The target was a type II toxin-antitoxin system HicB family antitoxin from a Patescibacteria bacterium.

Target sequence, possibly one domain of the protein: MTNNLNLNLSVSIFKEGKYFIAYSSALDISTAGKTFEESKKRFNEVVQIFFEETSKKGKLEETLSNLGWQKIKQQWSPPTFISHIQEEIRVQVPA

Starting antibody Fv, with VH and VL each numbered sequentially: VH: EVQLVESGGGLVQPGKSLKLSCEASGFGQFPKSTHWVRQAPGRGLESVAYIRYNTGNQKYADAVKGRFTVSRDNAKNLLFLQMNILKSEDTAMYYCARTRQPIAYWGQGTMVTVSS VL: DIQMTQSPSSLPASLGDRVTINCQASQDISYNVNWYQQKPGKAPKLLIYYFDPLKDGVPSRFSGSGSGRDSSFTISSLESEDIGSYYCQQHIRGLFTFGPGTKLEIK

Modelled complex:
Amino acid sequence: MTNNLNLNLSVSIFKEGKYFIAYSSALDISTAGKTFEESKKRFNEVVQIFFEETSKKGKLEETLSNLGWQKIKQQWSPPTFISHIQEEIRVQVPA
Amino acid sequence: EVQLVESGGGLVQPGKSLKLSCEASGFGQFPKSTHWVRQAPGRGLESVAYIRYNTGNQKYADAVKGRFTVSRDNAKNLLFLQMNILKSEDTAMYYCARTRQPIAYWGQGTMVTVSS
Amino acid sequence: DIQMTQSPSSLPASLGDRVTINCQASQDISYNVNWYQQKPGKAPKLLIYYFDPLKDGVPSRFSGSGSGRDSSFTISSLESEDIGSYYCQQHIRGLFTFGPGTKLEIK
């Protein structure tokens, strides 16, 4: 029997050189792939491993608390996601 | 351009305190974790402390727990390491390392020598 | 904490040799291992992140491989500029932990 955690994680994917990086701020976890789809697949794998290994070591609750997660009604929730915005910032750079 | 500059190292006596600073610039749009890593002369790399930029969550190595404290000024892009009750085994080059996921960037280090 | 071990601790080698450094973690760390080169008196320099990808500007003679707990770092043909210390590092969670290092020297 497994404990199921239903996770809604915001994942940022960006390109660095020839690699696609997938990152979640809620877990502070990232991975890389040579394609967009590979990076998404590897990201799911590292998240699964993260939870499996921290649970096996008895460190899951400590680790999630250190990442800002909260336990509500016996379920772990990531930090509350309010909004994702993009802003145009005007900067002056000395000549 | 990504830059990290450590400062505040020097010679101090055992039992005294010292505060290190790390100034960061040029980092991108992603949340960052900042790490203090030290290297005693002729030895390997040892993580000392970690602070997560957006949540402020912290972790410390056992050797420094209760003696060292990280703090930050996000408005000035500054991270601090307050080192109290210094011991001779704390003698090391102290590096500030910051991630722009997944890439780690390192400063040049600041030397701390704890000696009578 | 996740313990990292590294072998060998010292590696004398000749120019042109293929050299391999091994790293083992105390638990499965997936792809979350970095490799660093450190020259005497300098800050560490990231060579490989996530066990496989080379950082931009790193020569192609450097490579990484591995799975789960085990990873390795290889220089296909040693050059004089490769002298230095090499460290593996886990970054799957929390505080970074490093291998004890490998000192690479020319015979």
């Amino acid at each position: 029997m497994t404990n199921n955690l239903n996770l809604n994680l915001s994942v940022s994917i960006f390109k660095e050189g020839k690699y696609f990086i997938a990152y979640s701020s809620a877990l502070d976890i990232s991975t890389a792939g040579k394609t967009f789809e590979e990076s998404k697949k590897r990201f799911n794998e590292v998240v699964q491993i993260f939870f499996e290994e921290t649970s096996k070591k008895g460190k899951l609750e400590e680790t999630l608390s250190n990442l800002g997660w909260q336990k509500i009604k016996q379920q772990w929730s990531p930090p509350t996601f309010i909004s994702h915005i993009q802003e145009e910032i005007r900067v002056q750079v000395p000549a | 351009e990504v830059q990290l500059v450590e400062s505040g190292g020097g010679l101090v006596q055992p039992g005294k305190s010292l505060k290190l600073s790390c100034e960061a610039s040029g980092f991108g749009q992603f949340p960052k974790s900042t790490h203090w890593v030290r290297q005693a002369p002729g030895r390997g790399l040892e993580s000392v402390a970690y602070i997560r930029y957006n949540t402020g969550n912290q972790k410390y190595a056992d050797a420094v727990k209760g003696r060292f404290t990280v703090s930050r000024d996000n408005a000035k892009n500054l991270l601090f390491l307050q080192m109290n009750i210094l011991k001779s085994e704390d003698t090391a080059m102290y590096y500030c390392a910051r991630t722009r996921q997944p890439i780690a960037y390192w400063g040049q280090g600041t030397m701390v020598t704890v000696s009578s | 904490d996740i313990q990292m071990t590294q072998s060998p601790s010292s590696l004398p080698a000749s120019l042109g040799d293929r050299v391999t450094i091994n790293c083992q973690a105390s638990q499965d760390i997936s792809y979350n291992v970095n490799w660093y080169q450190q020259k005497p008196g300098k800050a560490p320099k990231l060579l490989i992140y996530y066990f496989d990808p080379l950082k931009d500007g790193v020569p192609s003679r450097f490579s990484g491989s591995g799975s789960g707990r085990d990873s390795s770092f290889t220089i296909s043909s040693l050059e004089s500029e490769d002298i230095g210390s090499y460290y593996c590092q886990q970054h799957i969670r929390g505080l970074f932990t490093f291998g004890p290092g490998t000192k690479l020297e020319i015979k």

Every structure and binding outcome here was predicted by computation, and none was measured.

With VL N32S, in CDR-L1, the binder was expected to bind less tightly than the starting design, which remained the incumbent. Asn32 had made a hydrogen bond to the backbone of the target's Ser30. Serine may have been too short to reach it, but the model could not place this variant reliably, so that was only an inference.

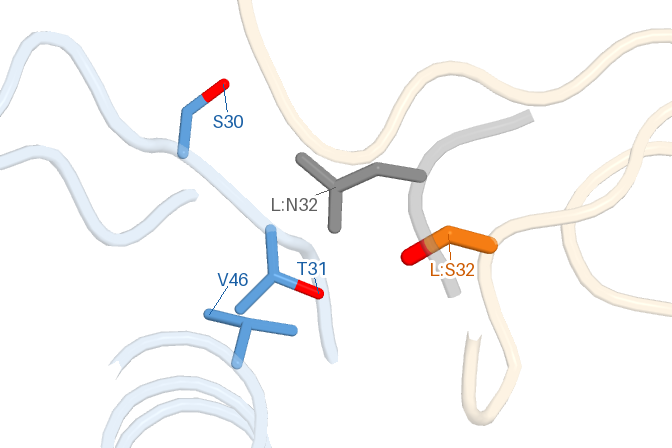
VL N32S near the target's Ser30, Thr31 and Val46, with the old side chain gray, the new one orange and target residues blue. These views use one predicted model apiece and draw its polar contacts as dashes; a bond that most other predictions lack is treated as absent in the text.

Carrying VH I103V, in CDR-H3, the binder was predicted to bind like the incumbent, and the substitution was not kept. Neither isoleucine nor valine touched the target consistently, so losing a methyl group presumably cost little.

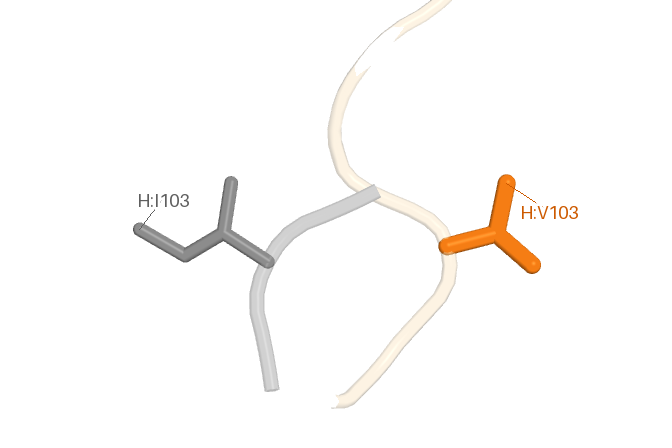
VH I103V, with the old binder laid onto the new pose and no target residue close enough to draw.

Next came VL S30V, in CDR-L1, and modelled binding held steady. Serine had only grazed Val46 and Ile49 on a target helix, whereas valine rested against both. That looked like a sensible hydrophobic match, yet it brought no clear benefit, and serine stayed.

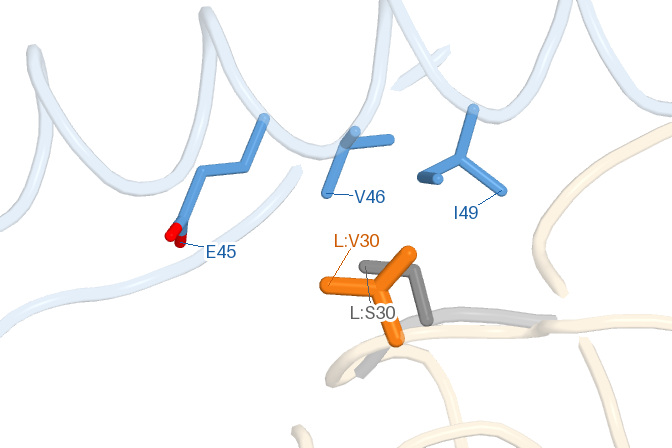
VL S30V beside the target's Glu45, Val46 and Ile49.

With VH R52K and K59N together, both in CDR-H2, the binder was expected to bind just as tightly. Arg52 had brushed the target's Tyr23 and Asp28, while lysine, also positively charged, lay against Asp28 and hydrogen-bonded to the backbone of Ser25. At VH position 59, lysine had made no lasting contact, and asparagine only skimmed the target's Asn66. The pair was not carried forward.

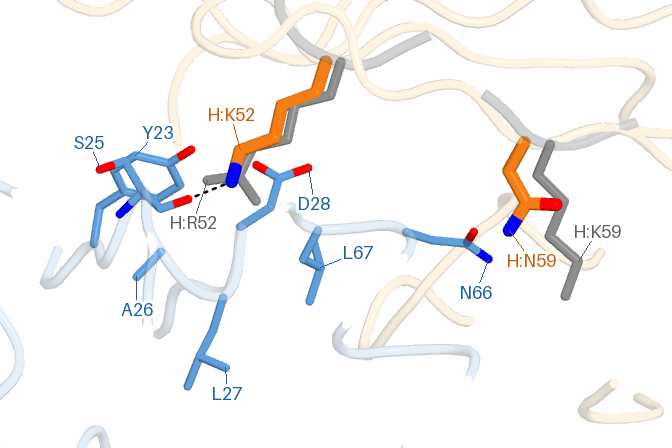
VH R52K and K59N with target residues including Tyr23, Ser25, Asp28 and Asn66.

Carrying VL G94Q, in CDR-L3, the binder was predicted to bind better, and this variant became the incumbent. Glycine had made no consistent contact, and glutamine only just reached the target's Asp28, hardly enough to explain the gain. Elsewhere, VL Gln27 gained a hydrogen bond to the target's Lys57, while VL Arg93 came near that same positive charge. Replacing a flexible glycine may have steadied the loop.

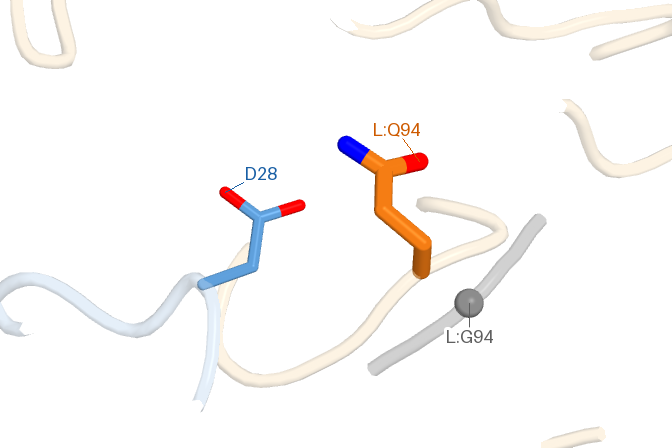
VL G94Q near the target's Asp28.

When VL Q27L was tried in CDR-L1, modelled binding dropped. Glutamine had lain against the target's Glu53 and hydrogen-bonded to Lys57. Leucine kept the contact with Glu53 but had no polar group to offer the lysine. This charged stretch of helix seemed to prefer a polar neighbor, and Gln27 was retained.

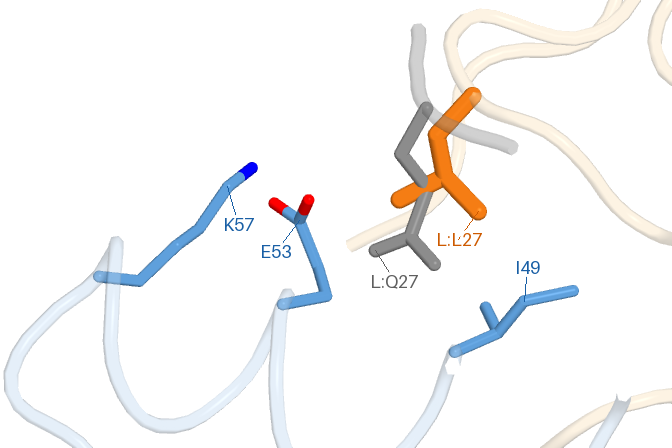
VL Q27L beside the target's Ile49, Glu53 and Lys57.

With VL S30R, the binder was expected to bind about as tightly as the incumbent. Where serine had scarcely met the target's Val46 and Ile49, arginine laid its long side chain against them and formed a salt bridge with Glu45. The cost of ordering and desolvating an arginine may have offset those contacts. Serine stayed again.

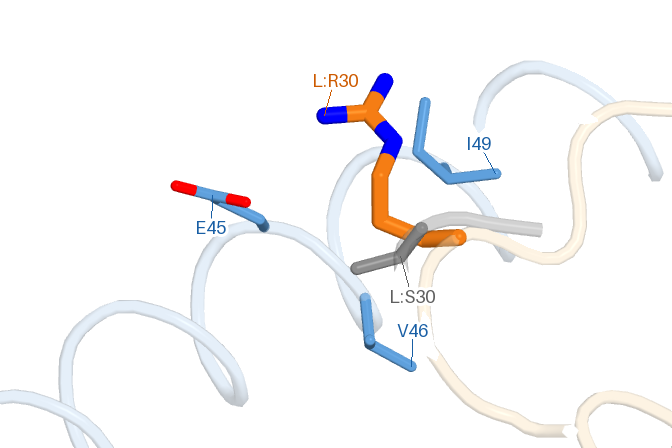
VL S30R with the target's Glu45, Val46 and Ile49.

Carrying VL P53L, in CDR-L2, the binder was predicted to outperform the incumbent, and it took over that role. Proline had touched the target's Tyr19 in the starting design but had no steady contact by this stage. Leucine reached both Tyr19, on a strand, and Lys34, in a loop. An aromatic ring and the hydrocarbon stem of a lysine both suit an aliphatic partner, which plausibly explained the gain.

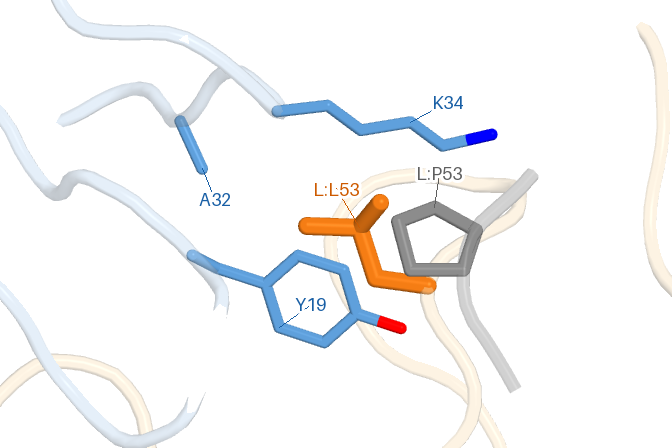
VL P53L among the target's Tyr19, Ala32 and Lys34.

With VL S30A on that new background, modelled binding stayed level. Serine now rested on the target's Val46, and alanine touched both Val46 and Ile49. The substitution was not adopted. Since valine, arginine and alanine had all made little difference, this position appeared tolerant of both size and charge.

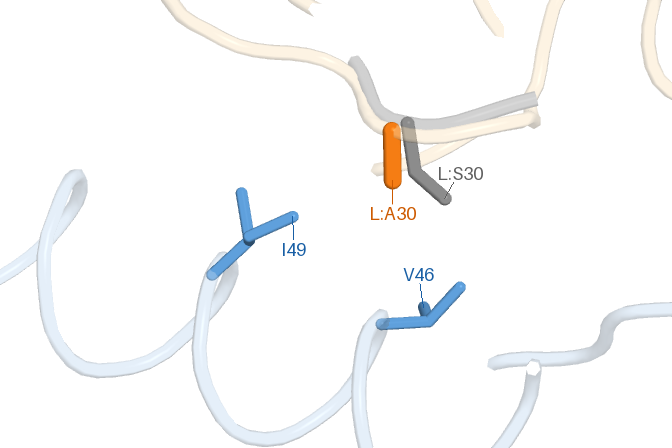
VL S30A next to the target's Val46 and Ile49.

With VH Y50M, in CDR-H2, the binder was expected to bind less tightly. The tyrosine hydroxyl had hydrogen-bonded to the target's Asp28, whereas methionine, with no such donor, made no stable contact. VH Arg52 also lost its hydrogen bond to the target's Tyr23, and VL Ile92 came away from Ile29 and Val46. The tyrosine probably helped seat its neighbors, and it was kept.

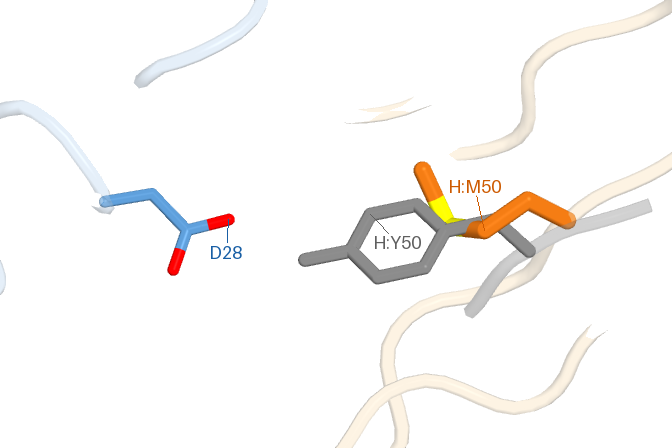
VH Y50M near the target's Asp28.

Carrying VL Y50V, in CDR-L2, the binder was predicted to bind worse than the incumbent. This tyrosine had stretched along the target's Ser30, Thr31 and Ala32, a run of strand, and hydrogen-bonded to Ser30. Valine still met Thr31 and Ala32 but lost Ser30 altogether. New contacts elsewhere, including a salt bridge from VH Arg100 to the target's Glu16, apparently did not make up for the ring and its hydroxyl. The substitution was dropped.

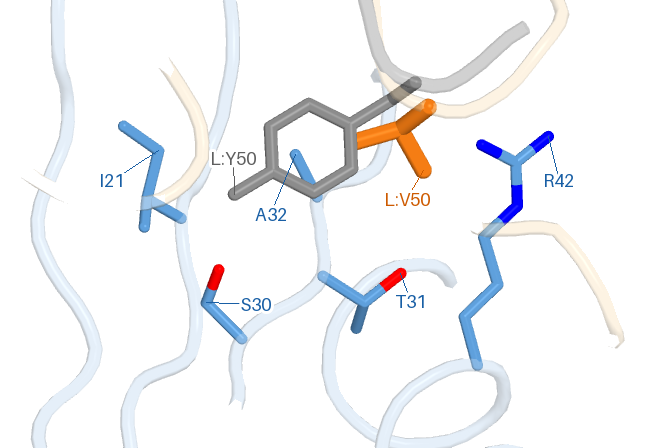
VL Y50V with target residues including Ser30, Thr31 and Ala32.

Then came VL L53Y, and modelled binding fell. Tyrosine kept leucine's contact with the target's Tyr19, added Ala32 and hydrogen-bonded to the backbone of Gly33, but it gave up Lys34. VL Ser30 also left the target's Val46. The bulkier ring may have fitted less comfortably despite its new hydrogen bond, and leucine remained.

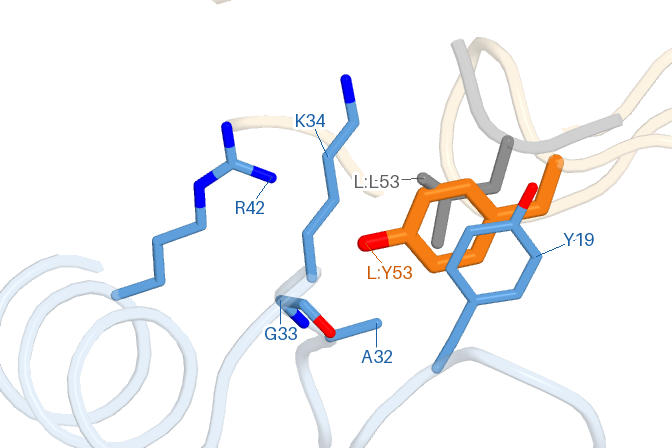
VL L53Y among the target's Tyr19, Ala32, Gly33 and Lys34.

With VH Q101P, in CDR-H3, and VL S30A together, the binder was expected to bind just as tightly. Gln101 had leaned on the target's Tyr23 and hydrogen-bonded to its Ser30, while proline touched both without that bond. The VL alanine again added the target's Ile49 to the contact with Val46. Because S30A alone had been neutral, the glutamine's hydrogen bond seemed dispensable. The incumbent stood.

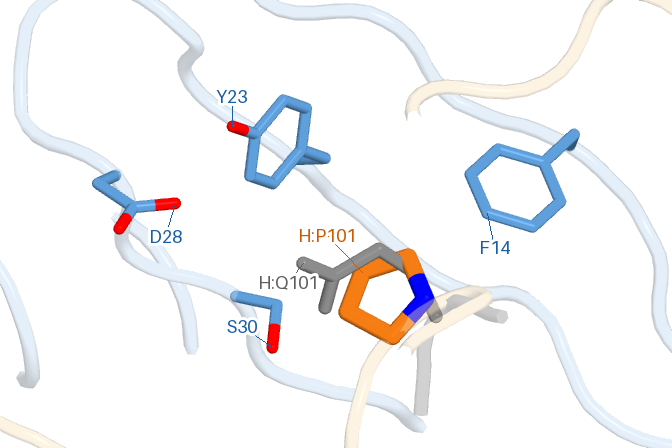
VH Q101P with the target's Phe14, Tyr23, Asp28 and Ser30.

Carrying VL Y31T, in CDR-L1, and VL I92F, in CDR-L3, the binder was predicted to bind better, and both substitutions entered the incumbent. Tyr31 had rested on the target's Arg42, whereas threonine only grazed the target's Thr31. Ile92 had touched the target's Ile29 and Val46, and phenylalanine extended that to Ile49 and Phe50, as VL Arg93 lost its contact with Phe50. Fuller coverage of this hydrophobic patch between strand and helix was an attractive explanation, but neither substitution was tested alone, so the credit belonged to the pair.

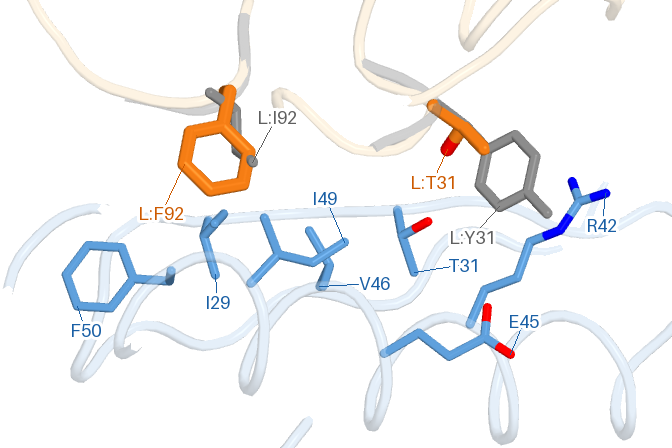
VL I92F and Y31T with target residues including Ile29, Thr31, Arg42, Val46, Ile49 and Phe50.

When VH Q101H was combined with VL N32Q, modelled binding dropped, and neither was kept. Gln101 had been lying against the target's Phe14 and Tyr23. Histidine kept Tyr23, left Phe14 and hydrogen-bonded to the target's Asp28 and Ser30. In VL, Gln32 preserved asparagine's bond to the backbone of the target's Ser30 and also touched Val46. However, VL Gln27 lost its bond to the target's Lys57, and VL Phe92 lost Ile29. The new side chains may have nudged the binder out of position, though this variant could not separate their effects.

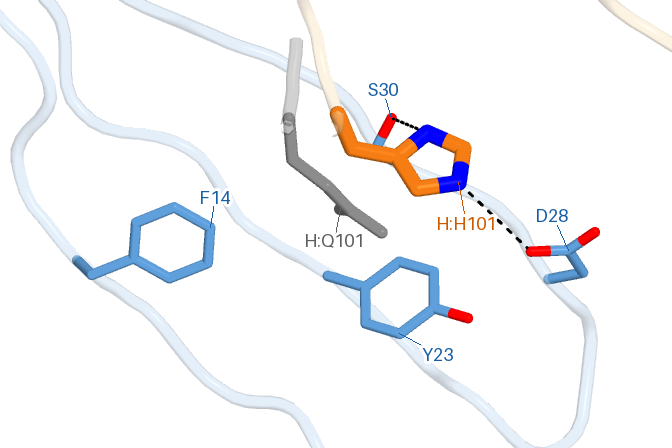
VH Q101H, from the variant with VL N32Q, near the target's Phe14, Tyr23, Asp28 and Ser30.

With VH Q101H and VL S30A, the binder was expected to bind as tightly as the incumbent, which stayed in place. Histidine again kept the target's Tyr23 and lost Phe14, while alanine, like serine, sat against Val46. Histidine was thus tolerated in this company, which pointed to N32Q, alone or in combination, as the likelier cause of the preceding drop.

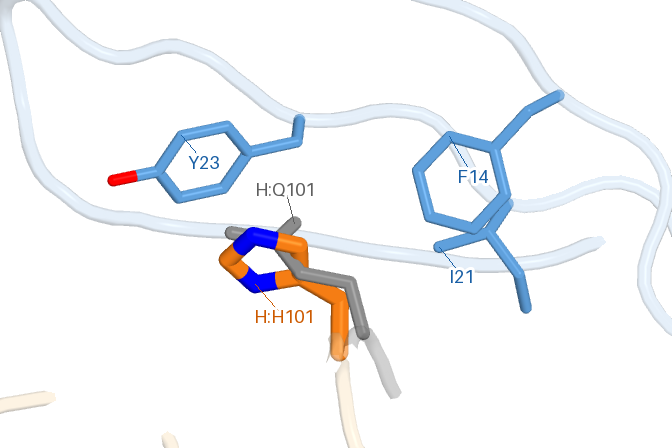
VH Q101H, from the variant with VL S30A, near the target's Phe14, Ile21 and Tyr23.

Carrying VL T31S and F92P, the binder was predicted to bind far worse, and the pair was discarded. Threonine had made only a glancing contact with the target's Thr31, but phenylalanine had covered Ile29, Val46, Ile49 and Phe50. Proline removes that ring and constrains the loop backbone, making it the more natural suspect. Still, the substitutions came together, and the variant had no trustworthy pose from which to read new contacts.

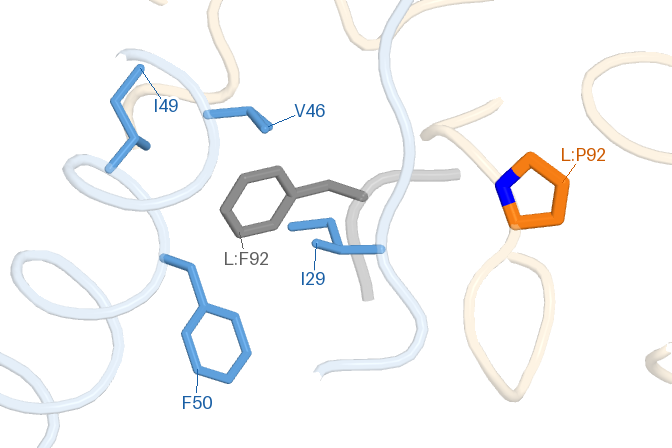
VL F92P, with the variant laid onto the earlier design's pose, near the target's Ile29, Val46, Ile49 and Phe50.

The best design overall therefore carried VL G94Q, P53L, Y31T and I92F, with VH unchanged. It was predicted to bind far better than the starting design, and its interface was modelled with confidence.

Final sequence: VH: EVQLVESGGGLVQPGKSLKLSCEASGFGQFPKSTHWVRQAPGRGLESVAYIRYNTGNQKYADAVKGRFTVSRDNAKNLLFLQMNILKSEDTAMYYCARTRQPIAYWGQGTMVTVSS VL: DIQMTQSPSSLPASLGDRVTINCQASQDISTNVNWYQQKPGKAPKLLIYYFDLLKDGVPSRFSGSGSGRDSSFTISSLESEDIGSYYCQQHFRQLFTFGPGTKLEIK

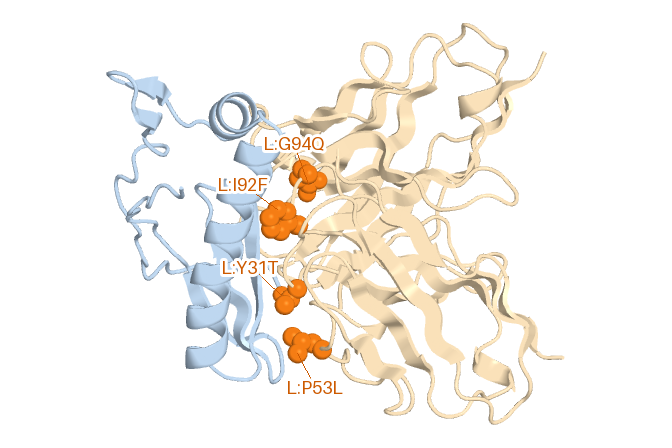
The final complex, with the target pale blue, the binder pale orange and side chains that differ from the start as orange spheres.

So what did this target want from a binder? The predictions favored hydrophobic cover in two places: phenylalanine at VL 92, accompanied by threonine at VL 31, over the target's Ile29, Val46, Ile49 and Phe50, and leucine at VL 53 against its Tyr19 and Lys34. They also favored well-placed polar groups. These were the tyrosines at VH 50 and VL 50, bonding to the target's Asp28 and Ser30 respectively, asparagine at VL 32 for the Ser30 backbone, and glutamine at VL 27 for Lys57. Glutamine was preferred to glycine at VL 94, for reasons the contacts left unclear. VL 30 and VH 101 and 103 tolerated change without offering a gain.

The predictions argued against replacing either tyrosine or VL Gln27 with a nonpolar side chain, against changing the length of VL Asn32, against tyrosine at VL 53, and most strongly against proline at VL 92 paired with serine at VL 31. An added salt bridge or hydrogen bond was not enough by itself to improve predicted binding. The favored design covered the target's hydrophobic patches while keeping its key polar contacts in place.